User: The binder covers a mostly helical surface on a Burkholderiaceae phasin, largely hydrophobic with some polar and charged side chains. It is a 92-residue minibinder with three helices.

Target sequence: MTTNDEMLLRSMTALVSAHSKAISRFGANVVVMTKFLEAVLPQLSGAQIERTVQAFRAQIGEAMAVADADAGVLPGEYRATLIEQSNVLLNRLGGNAPPASTSSH

Starting binder: SETLREARELLDRYRGQARWIRAMAPFGGGVPPLDKEIREVEAAVEDLASLLPSLSPEAREIAEEQIRQTRATLAIARLLAREYRRAARRRR

Predicted structure:
């Protein structure tokens, strides 16, 4: 009983420690990639943006297919966040394009 | 008991970390895999799972929730690793 409780606490402490290390490294890597993306986006020409959007849509489609294949074990909001954040990025890429006003009838 | 109270506090901290990971996971497909860290977490969760038969019902409930949370996080980590490696192969 006390020995089993000590084993439980030791095992959970080790698990939390390993997870905390992994989450810290993961989070730092995500920040680095996000900052790089923010630096790159304003540098793209219109032609580069167009090609990037085409490739990005294809890669997001593949990511959604992979997420669908793992839906039984993934958190329920993973796919929804993937869609939402891809749309945010697509809007930003379109936001670098010159205004396409059509009010000139 | 005091030990079970401490275990519940660890579980609560881990649940917060798991929520953070789930929120950040869709940004992570370009992040290099953490293969060593994944293996360490896998080993740690299997060690915890091996204790289940010897635990009291209350302790087992805590451990089972911890295992469930950890396995959900591992599923995300494995998915991101596959995404990263798939992207690397596209470089021709």
């Amino acid at each position: 009983m006390t020995t089993n409780d000590e084993m439980l606490l030791r095992s959970m402490t080790a698990l939390v420690s390993a997870h905390s290390k992994a989450i810290s490294r993961f989070g730092a890597n995500v920040v680095v990639m996000t900052k790089f993306l923010e630096a790159v986006l304003p540098q793209l020409s219109g032609a580069q943006i167009e090609r990037t959007v085409q490739a990005f849509r294809a890669q997001i489609g593949e990511a959604m297919a992979v997420a669908d294949a793992d839906a039984g074990v993934l958190p329920g909001e993973y796919r929804a966040t993937l869609i939402e954040q891809s749309n945010v990025l697509l809007n930003r890429l379109g936001g670098n394009a010159p205004p396409a006003s059509t009010s000139s009838h | 008991s005091e030990t079970l109270r401490e275990a519940r506090e660890l579980l609560d901290r881990y649940r917060g970390q798991a929520r953070w990971i789930r929120a950040m996971a869709p940004f992570g497909g370009g992040v290099p895999p953490l293969d060593k860290e994944i293996r360490e977490v896998e080993a740690a969760v299997e060690d915890l799972a091996s204790l289940l038969p010897s635990l009291s019902p209350e302790a087992r409930e805590i451990a089972e929730e911890q295992i469930r949370q950890t396995r959900a996080t591992l599923a995300i980590a494995r998915l991101l690793a596959r995404e990263y490696r798939r992207a690397a192969r596209r470089r021709r």

With tyrosine in place of the binder's Phe27, does it attach better?

Model: All structures and binding effects here are computed, not measured. This mutant is predicted to attach about as before. On the first helix, tyrosine keeps the contact with target Gln85, adds a hydrogen bond to it and reaches Val30, to no clear benefit.

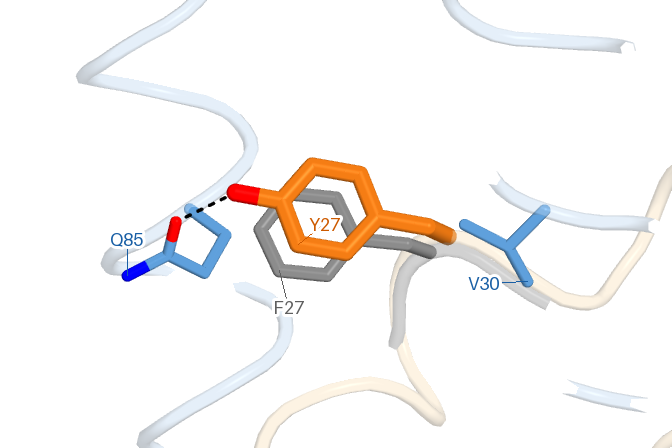
Tyrosine in place of Phe27 near target Val30 and Gln85, with the old side chain gray, the new one orange and target residues blue. In every panel, a dashed line is a polar contact in that particular model; the text follows the consensus of the predictions, so the two can differ.

User: How does leucine in place of Phe27 affect the favourability of binding?

Model: It is essentially unaffected in the prediction. Leucine trades target Gln85 for Val30, so the ring seems dispensable. The starting sequence remains the working design.

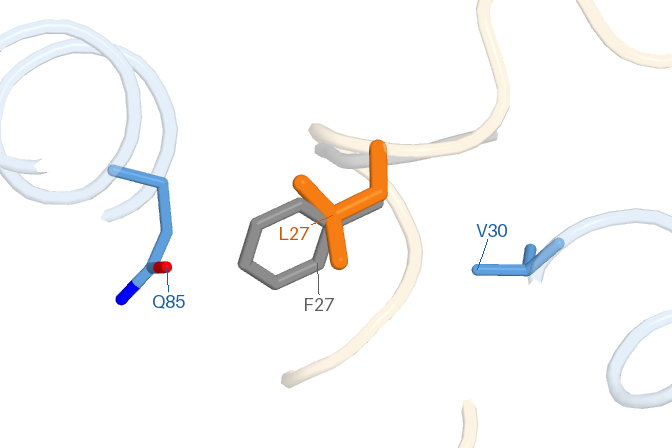
Leucine in place of Phe27, with target Val30 and Gln85.

User: Is isoleucine in place of Val45 a favourable change?

Model: It is predicted to be neutral and is not kept. The extra carbon turns a glancing contact between the second helix and target Leu15 into real packing, but binder Leu34 loses target Arg25.

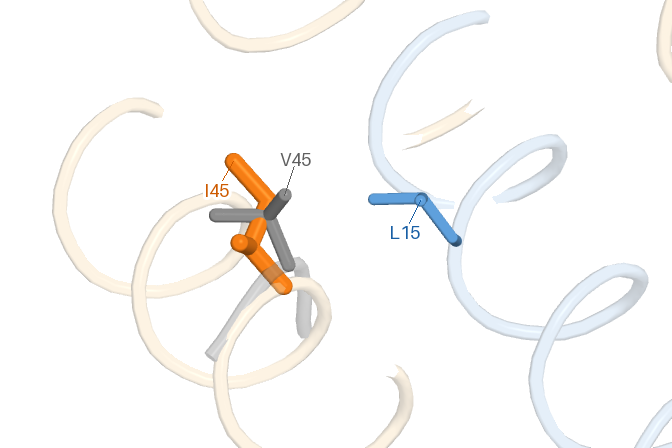
Isoleucine in place of Val45, with target Leu15.

User: What is the net effect of phenylalanine in place of Ile21?

Model: A net gain in predicted binding, so this mutant becomes the working design. From the first helix, isoleucine meets target Ile23, while the ring reaches Phe26 as well. Covering more of this hydrophobic patch probably helps, though contacts elsewhere also shift.

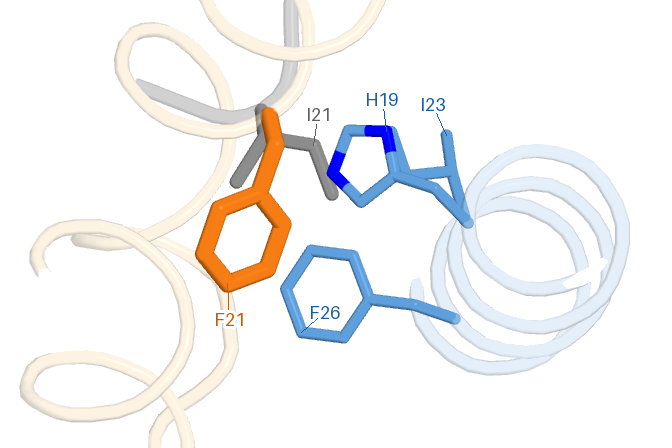
Phenylalanine in place of Ile21, with target His19, Ile23 and Phe26.

User: Does the binder attach better with methionine in place of Gln66?

Model: Yes, it is predicted to attach better, and the edit is carried forward. Both side chains lie against target Met12 and Leu15 from the third helix. Methionine likely suits these greasy neighbours because it has no polar amide to bury.

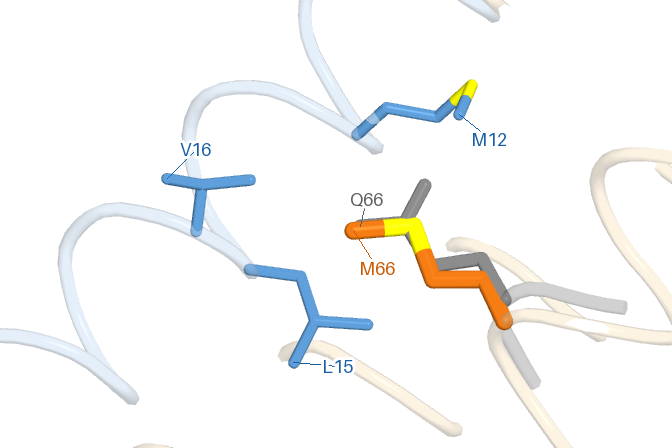
Methionine in place of Gln66, with target Met12, Leu15 and Val16.

User: How does binding respond to phenylalanine in place of Leu79?

Model: Its computed favourability rises sharply, and the edit joins the working design. Leucine, on the third helix, contacts target Val66 and Leu74. Phenylalanine keeps both and adds Asp70 and Tyr78, suggesting that a broad ring fills this site more completely.

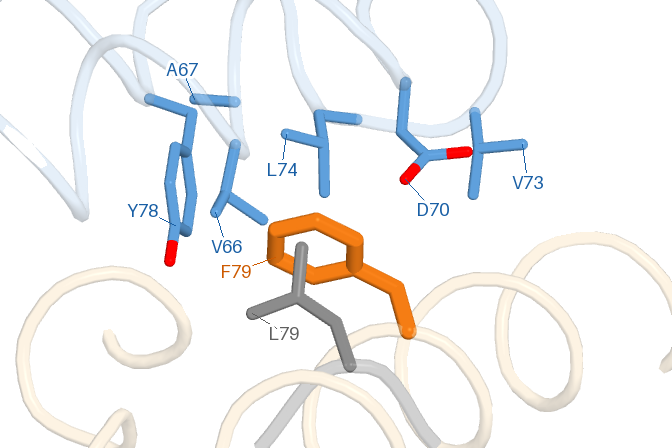
Phenylalanine in place of Leu79, with target Val66, Ala67, Asp70, Val73, Leu74 and Tyr78.

User: Is glutamate in place of Asp47 favourable?

Model: Neither favourable nor harmful in the prediction, so aspartate stays. It hydrogen-bonds from the second helix to target Ser11, which the longer glutamate only grazes. That bond apparently matters little.

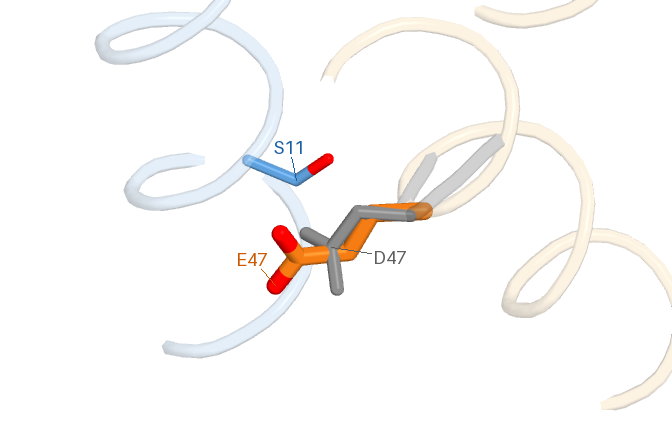
Glutamate in place of Asp47, with target Ser11.

User: What does tyrosine in place of Gly30 do overall?

Model: It brings a large loss in predicted binding and is dropped. Either residue only brushes target Met33, but the binder's first helix loses contacts with target Val16 and Pro75. Position 30 lies in a loop, which may need glycine's backbone freedom to seat that helix.

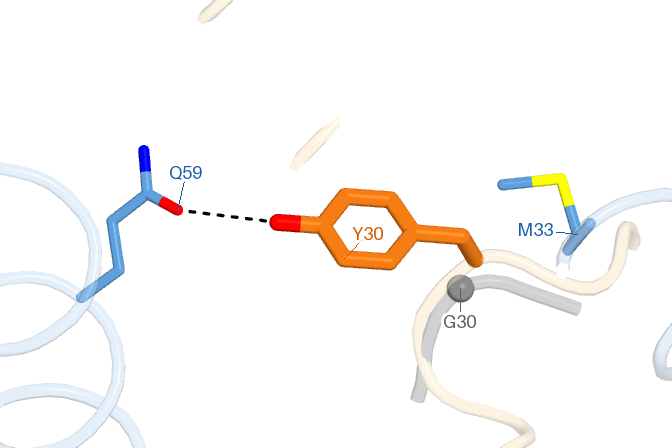
Tyrosine in place of Gly30, with target Met33 and Gln59.

User: With isoleucine in place of Tyr14, is attachment better?

Model: Yes, the modelled attachment improves, and this becomes the working design. Both residues reach target Leu15, Val16 and His19 from the first helix, but binder Thr73 now packs against His19 and hydrogen-bonds to it. The smaller side chain may let the helices settle closer.

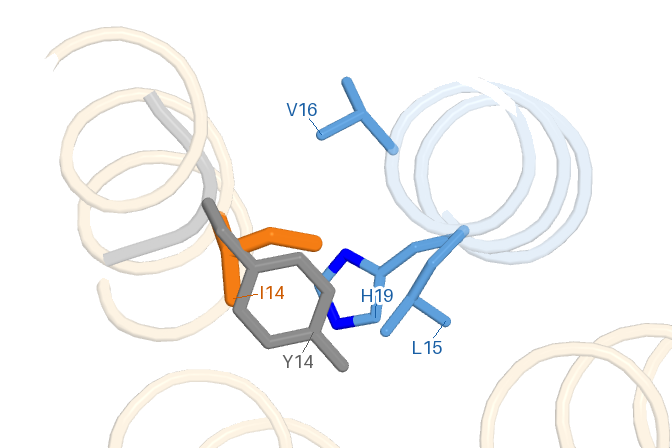
Isoleucine in place of Tyr14, with target Leu15, Val16 and His19.

User: On this working design, how does tyrosine in place of Phe27 affect binding?

Model: Predicted favourability hardly moves, and phenylalanine stays. Either ring rests on target Thr81 and Gln85. A new salt bridge between binder Arg86 and target Glu62 brings no evident advantage.

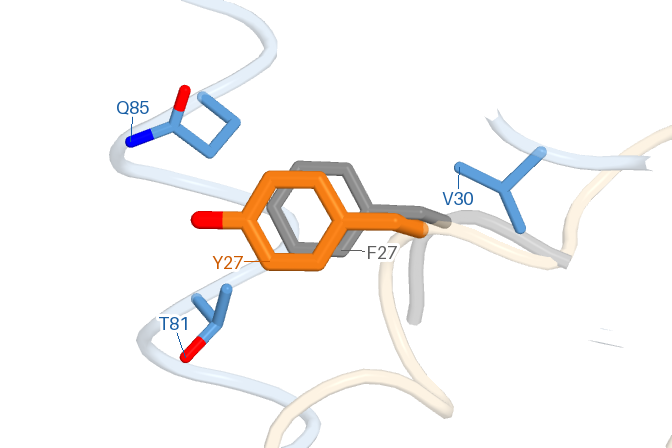
Tyrosine in place of Phe27, with target Val30, Thr81 and Gln85.

User: Is glutamate in place of Gly29 a favourable edit?

Model: It is computed to be neutral and is left out. The loop glycine has no steady partner, whereas glutamate packs against target Tyr78 and hydrogen-bonds to it. Binder Val31 and Leu80 lose target Phe26, perhaps cancelling the benefit.

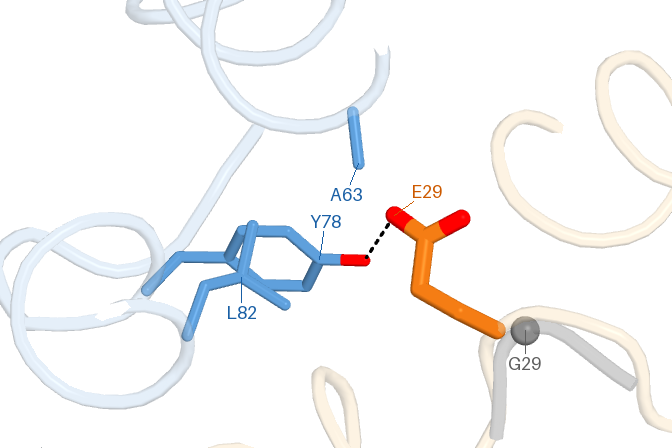
Glutamate in place of Gly29, with target Ala63, Tyr78 and Leu82.

User: What is the net effect of methionine in place of Phe79?

Model: A net loss in predicted binding, so phenylalanine stays. Methionine reaches the same target residues, Val66, Asp70, Leu74 and Tyr78, but a flexible chain probably fills the space less snugly than a flat ring.

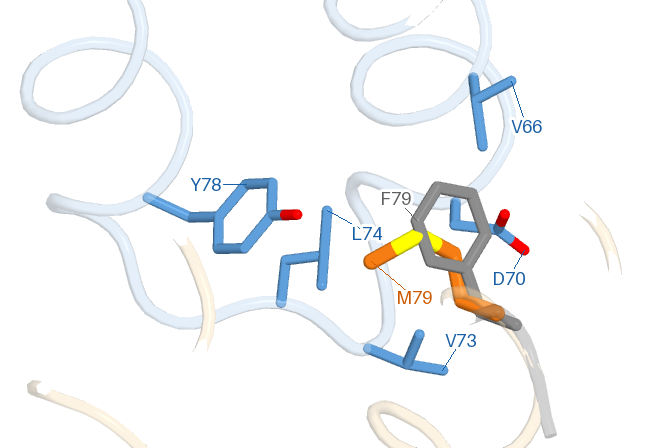
Methionine in place of Phe79, with target Val66, Asp70, Val73, Leu74 and Tyr78.

User: Does tyrosine in place of Pro26 make the binder attach better?

Model: No, it is predicted to attach far less well and is discarded. Proline, near the end of the first helix, nestles against target Tyr78, Thr81 and Leu82. Tyrosine keeps only Thr81, and binder Ala25 and Phe27 lose contacts too. Proline's compact shape likely lets this segment sit close.

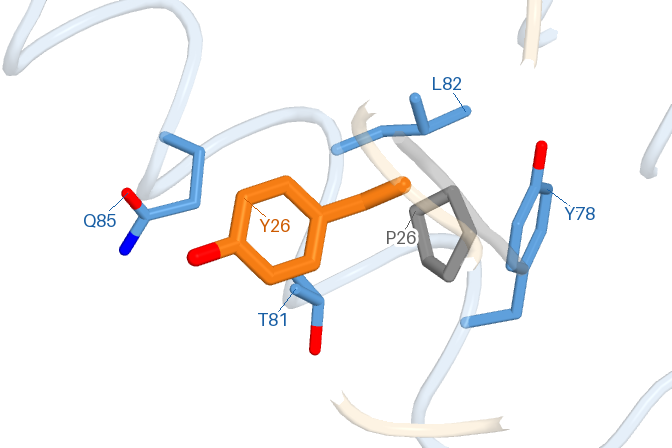
Tyrosine in place of Pro26, with target Tyr78, Thr81, Leu82 and Gln85.

User: How is binding affected by glycine in place of Ala7?

Model: Its modelled favourability is about the same, and alanine stays. Removing this first-helix methyl group loosens the contact with target Met12, but binder Ile62 picks up Met12, possibly compensating.

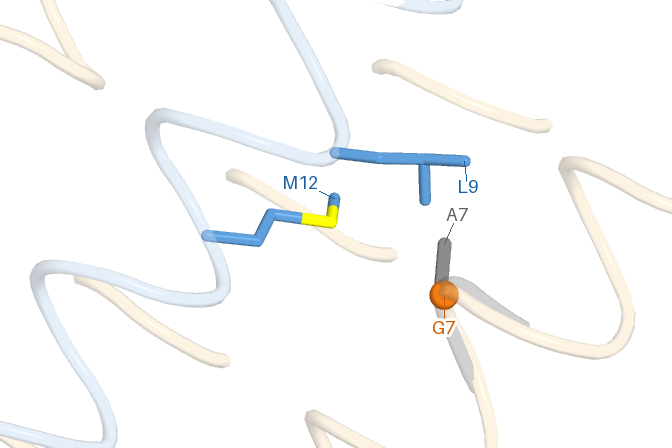
Glycine in place of Ala7, with target Leu9 and Met12.

User: Is isoleucine in place of Ala44 favourable?

Model: The prediction is neutral, so it is not adopted. On the second helix, isoleucine keeps target Leu15 and adds Ala14, while binder Leu48 loses a backbone hydrogen bond to target Ser11. Extra bulk seems tolerated but unrewarded.

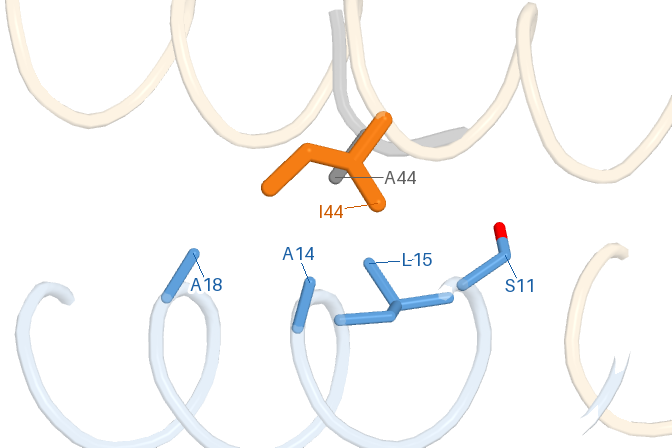
Isoleucine in place of Ala44, with target Ser11, Ala14, Leu15 and Ala18.

User: What is the net result of lysine in place of Met66?

Model: A large loss in predicted binding, so methionine stays. The mutant has no reliably modelled bound arrangement, so its contacts are unknown. Burying a charge against target Met12 and Leu15 is plausibly costly, consistent with methionine also outdoing polar glutamine.

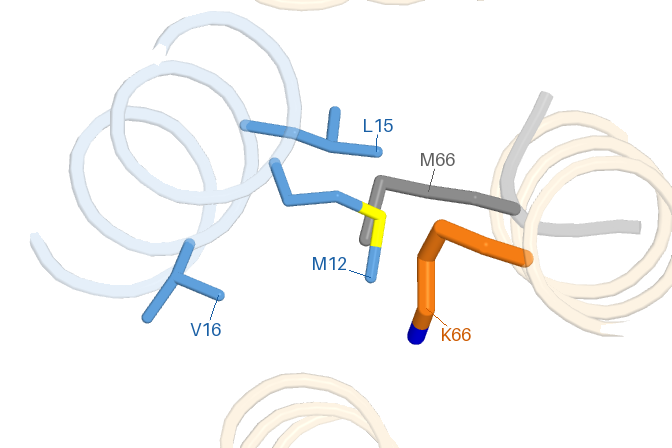
Lysine in place of Met66, with target Met12, Leu15 and Val16.

User: Does the binder attach better with leucine back in place of Phe79?

Model: No, it is expected to attach less well, and the ring is retained. Leucine holds target Val66, Asp70 and Leu74 but loses Tyr78. As with methionine, an aliphatic side chain seems a poorer fit.

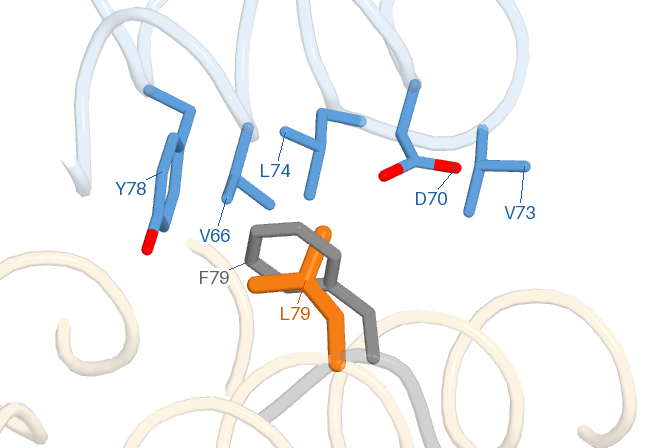
Leucine in place of Phe79, with target Val66, Asp70, Val73, Leu74 and Tyr78.

User: How does glycine in place of Ala18 affect favourability?

Model: It is unaffected in the prediction, and alanine stays. Both merely skim target His19 and Ile23 from the first helix. Binder Thr73 loses its hold on His19 at no clear cost, so that contact alone probably does not explain the gain from Ile14.

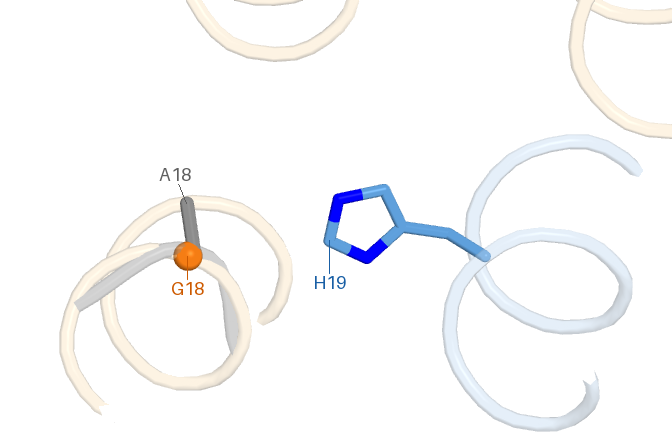
Glycine in place of Ala18, with target His19.

User: Is isoleucine in place of Val31 a favourable change?

Model: It is predicted to be neutral, so valine stays. Both loop residues meet target Phe26, Asn29 and Val30, and the extra carbon finds no new partner.

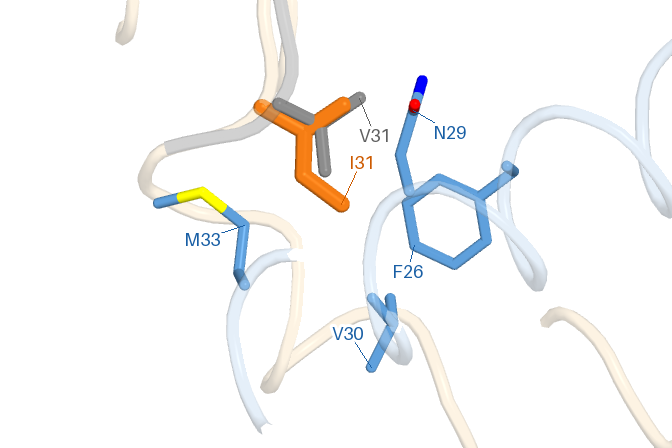
Isoleucine in place of Val31, with target Phe26, Asn29, Val30 and Met33.

User: Which design comes out best, and what does this target want?

Model: The best carries Ile14, Phe21, Met66 and Phe79. It has a confidently modelled interface and is predicted to bind far better than the start.

Final binder: SETLREARELLDRIRGQARWFRAMAPFGGGVPPLDKEIREVEAAVEDLASLLPSLSPEAREIAEEMIRQTRATLAIARFLAREYRRAARRRR

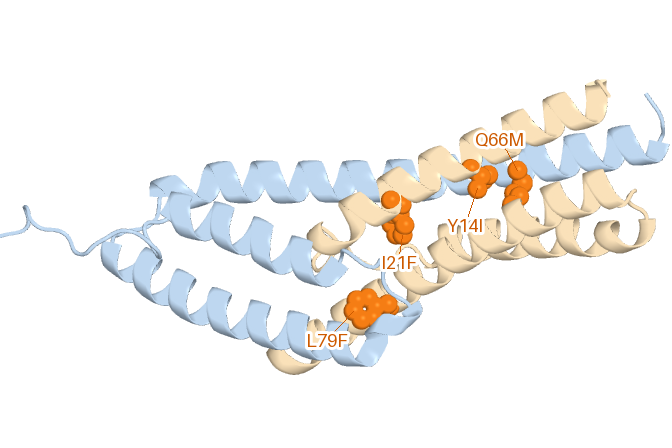
The whole final complex, with the target pale blue, the binder pale orange and side chains that differ from the start as orange spheres.

The predictions favor well-fitted hydrophobic side chains. At binder position 79, phenylalanine outdoes leucine and methionine against target Val66, Asp70, Leu74 and Tyr78. Position 21 prefers a ring spanning target Ile23 and Phe26, and position 66 prefers methionine against target Met12 and Leu15. Bigger is not always better: position 14 prefers isoleucine to tyrosine beside target Leu15, Val16 and His19.

They also favor keeping the binder's Pro26 and Gly30, and avoiding tyrosine at either position or lysine at 66. New hydrogen bonds from binder positions 27 and 29, and extra bulk at 31, 44 and 45, bring no clear predicted gain.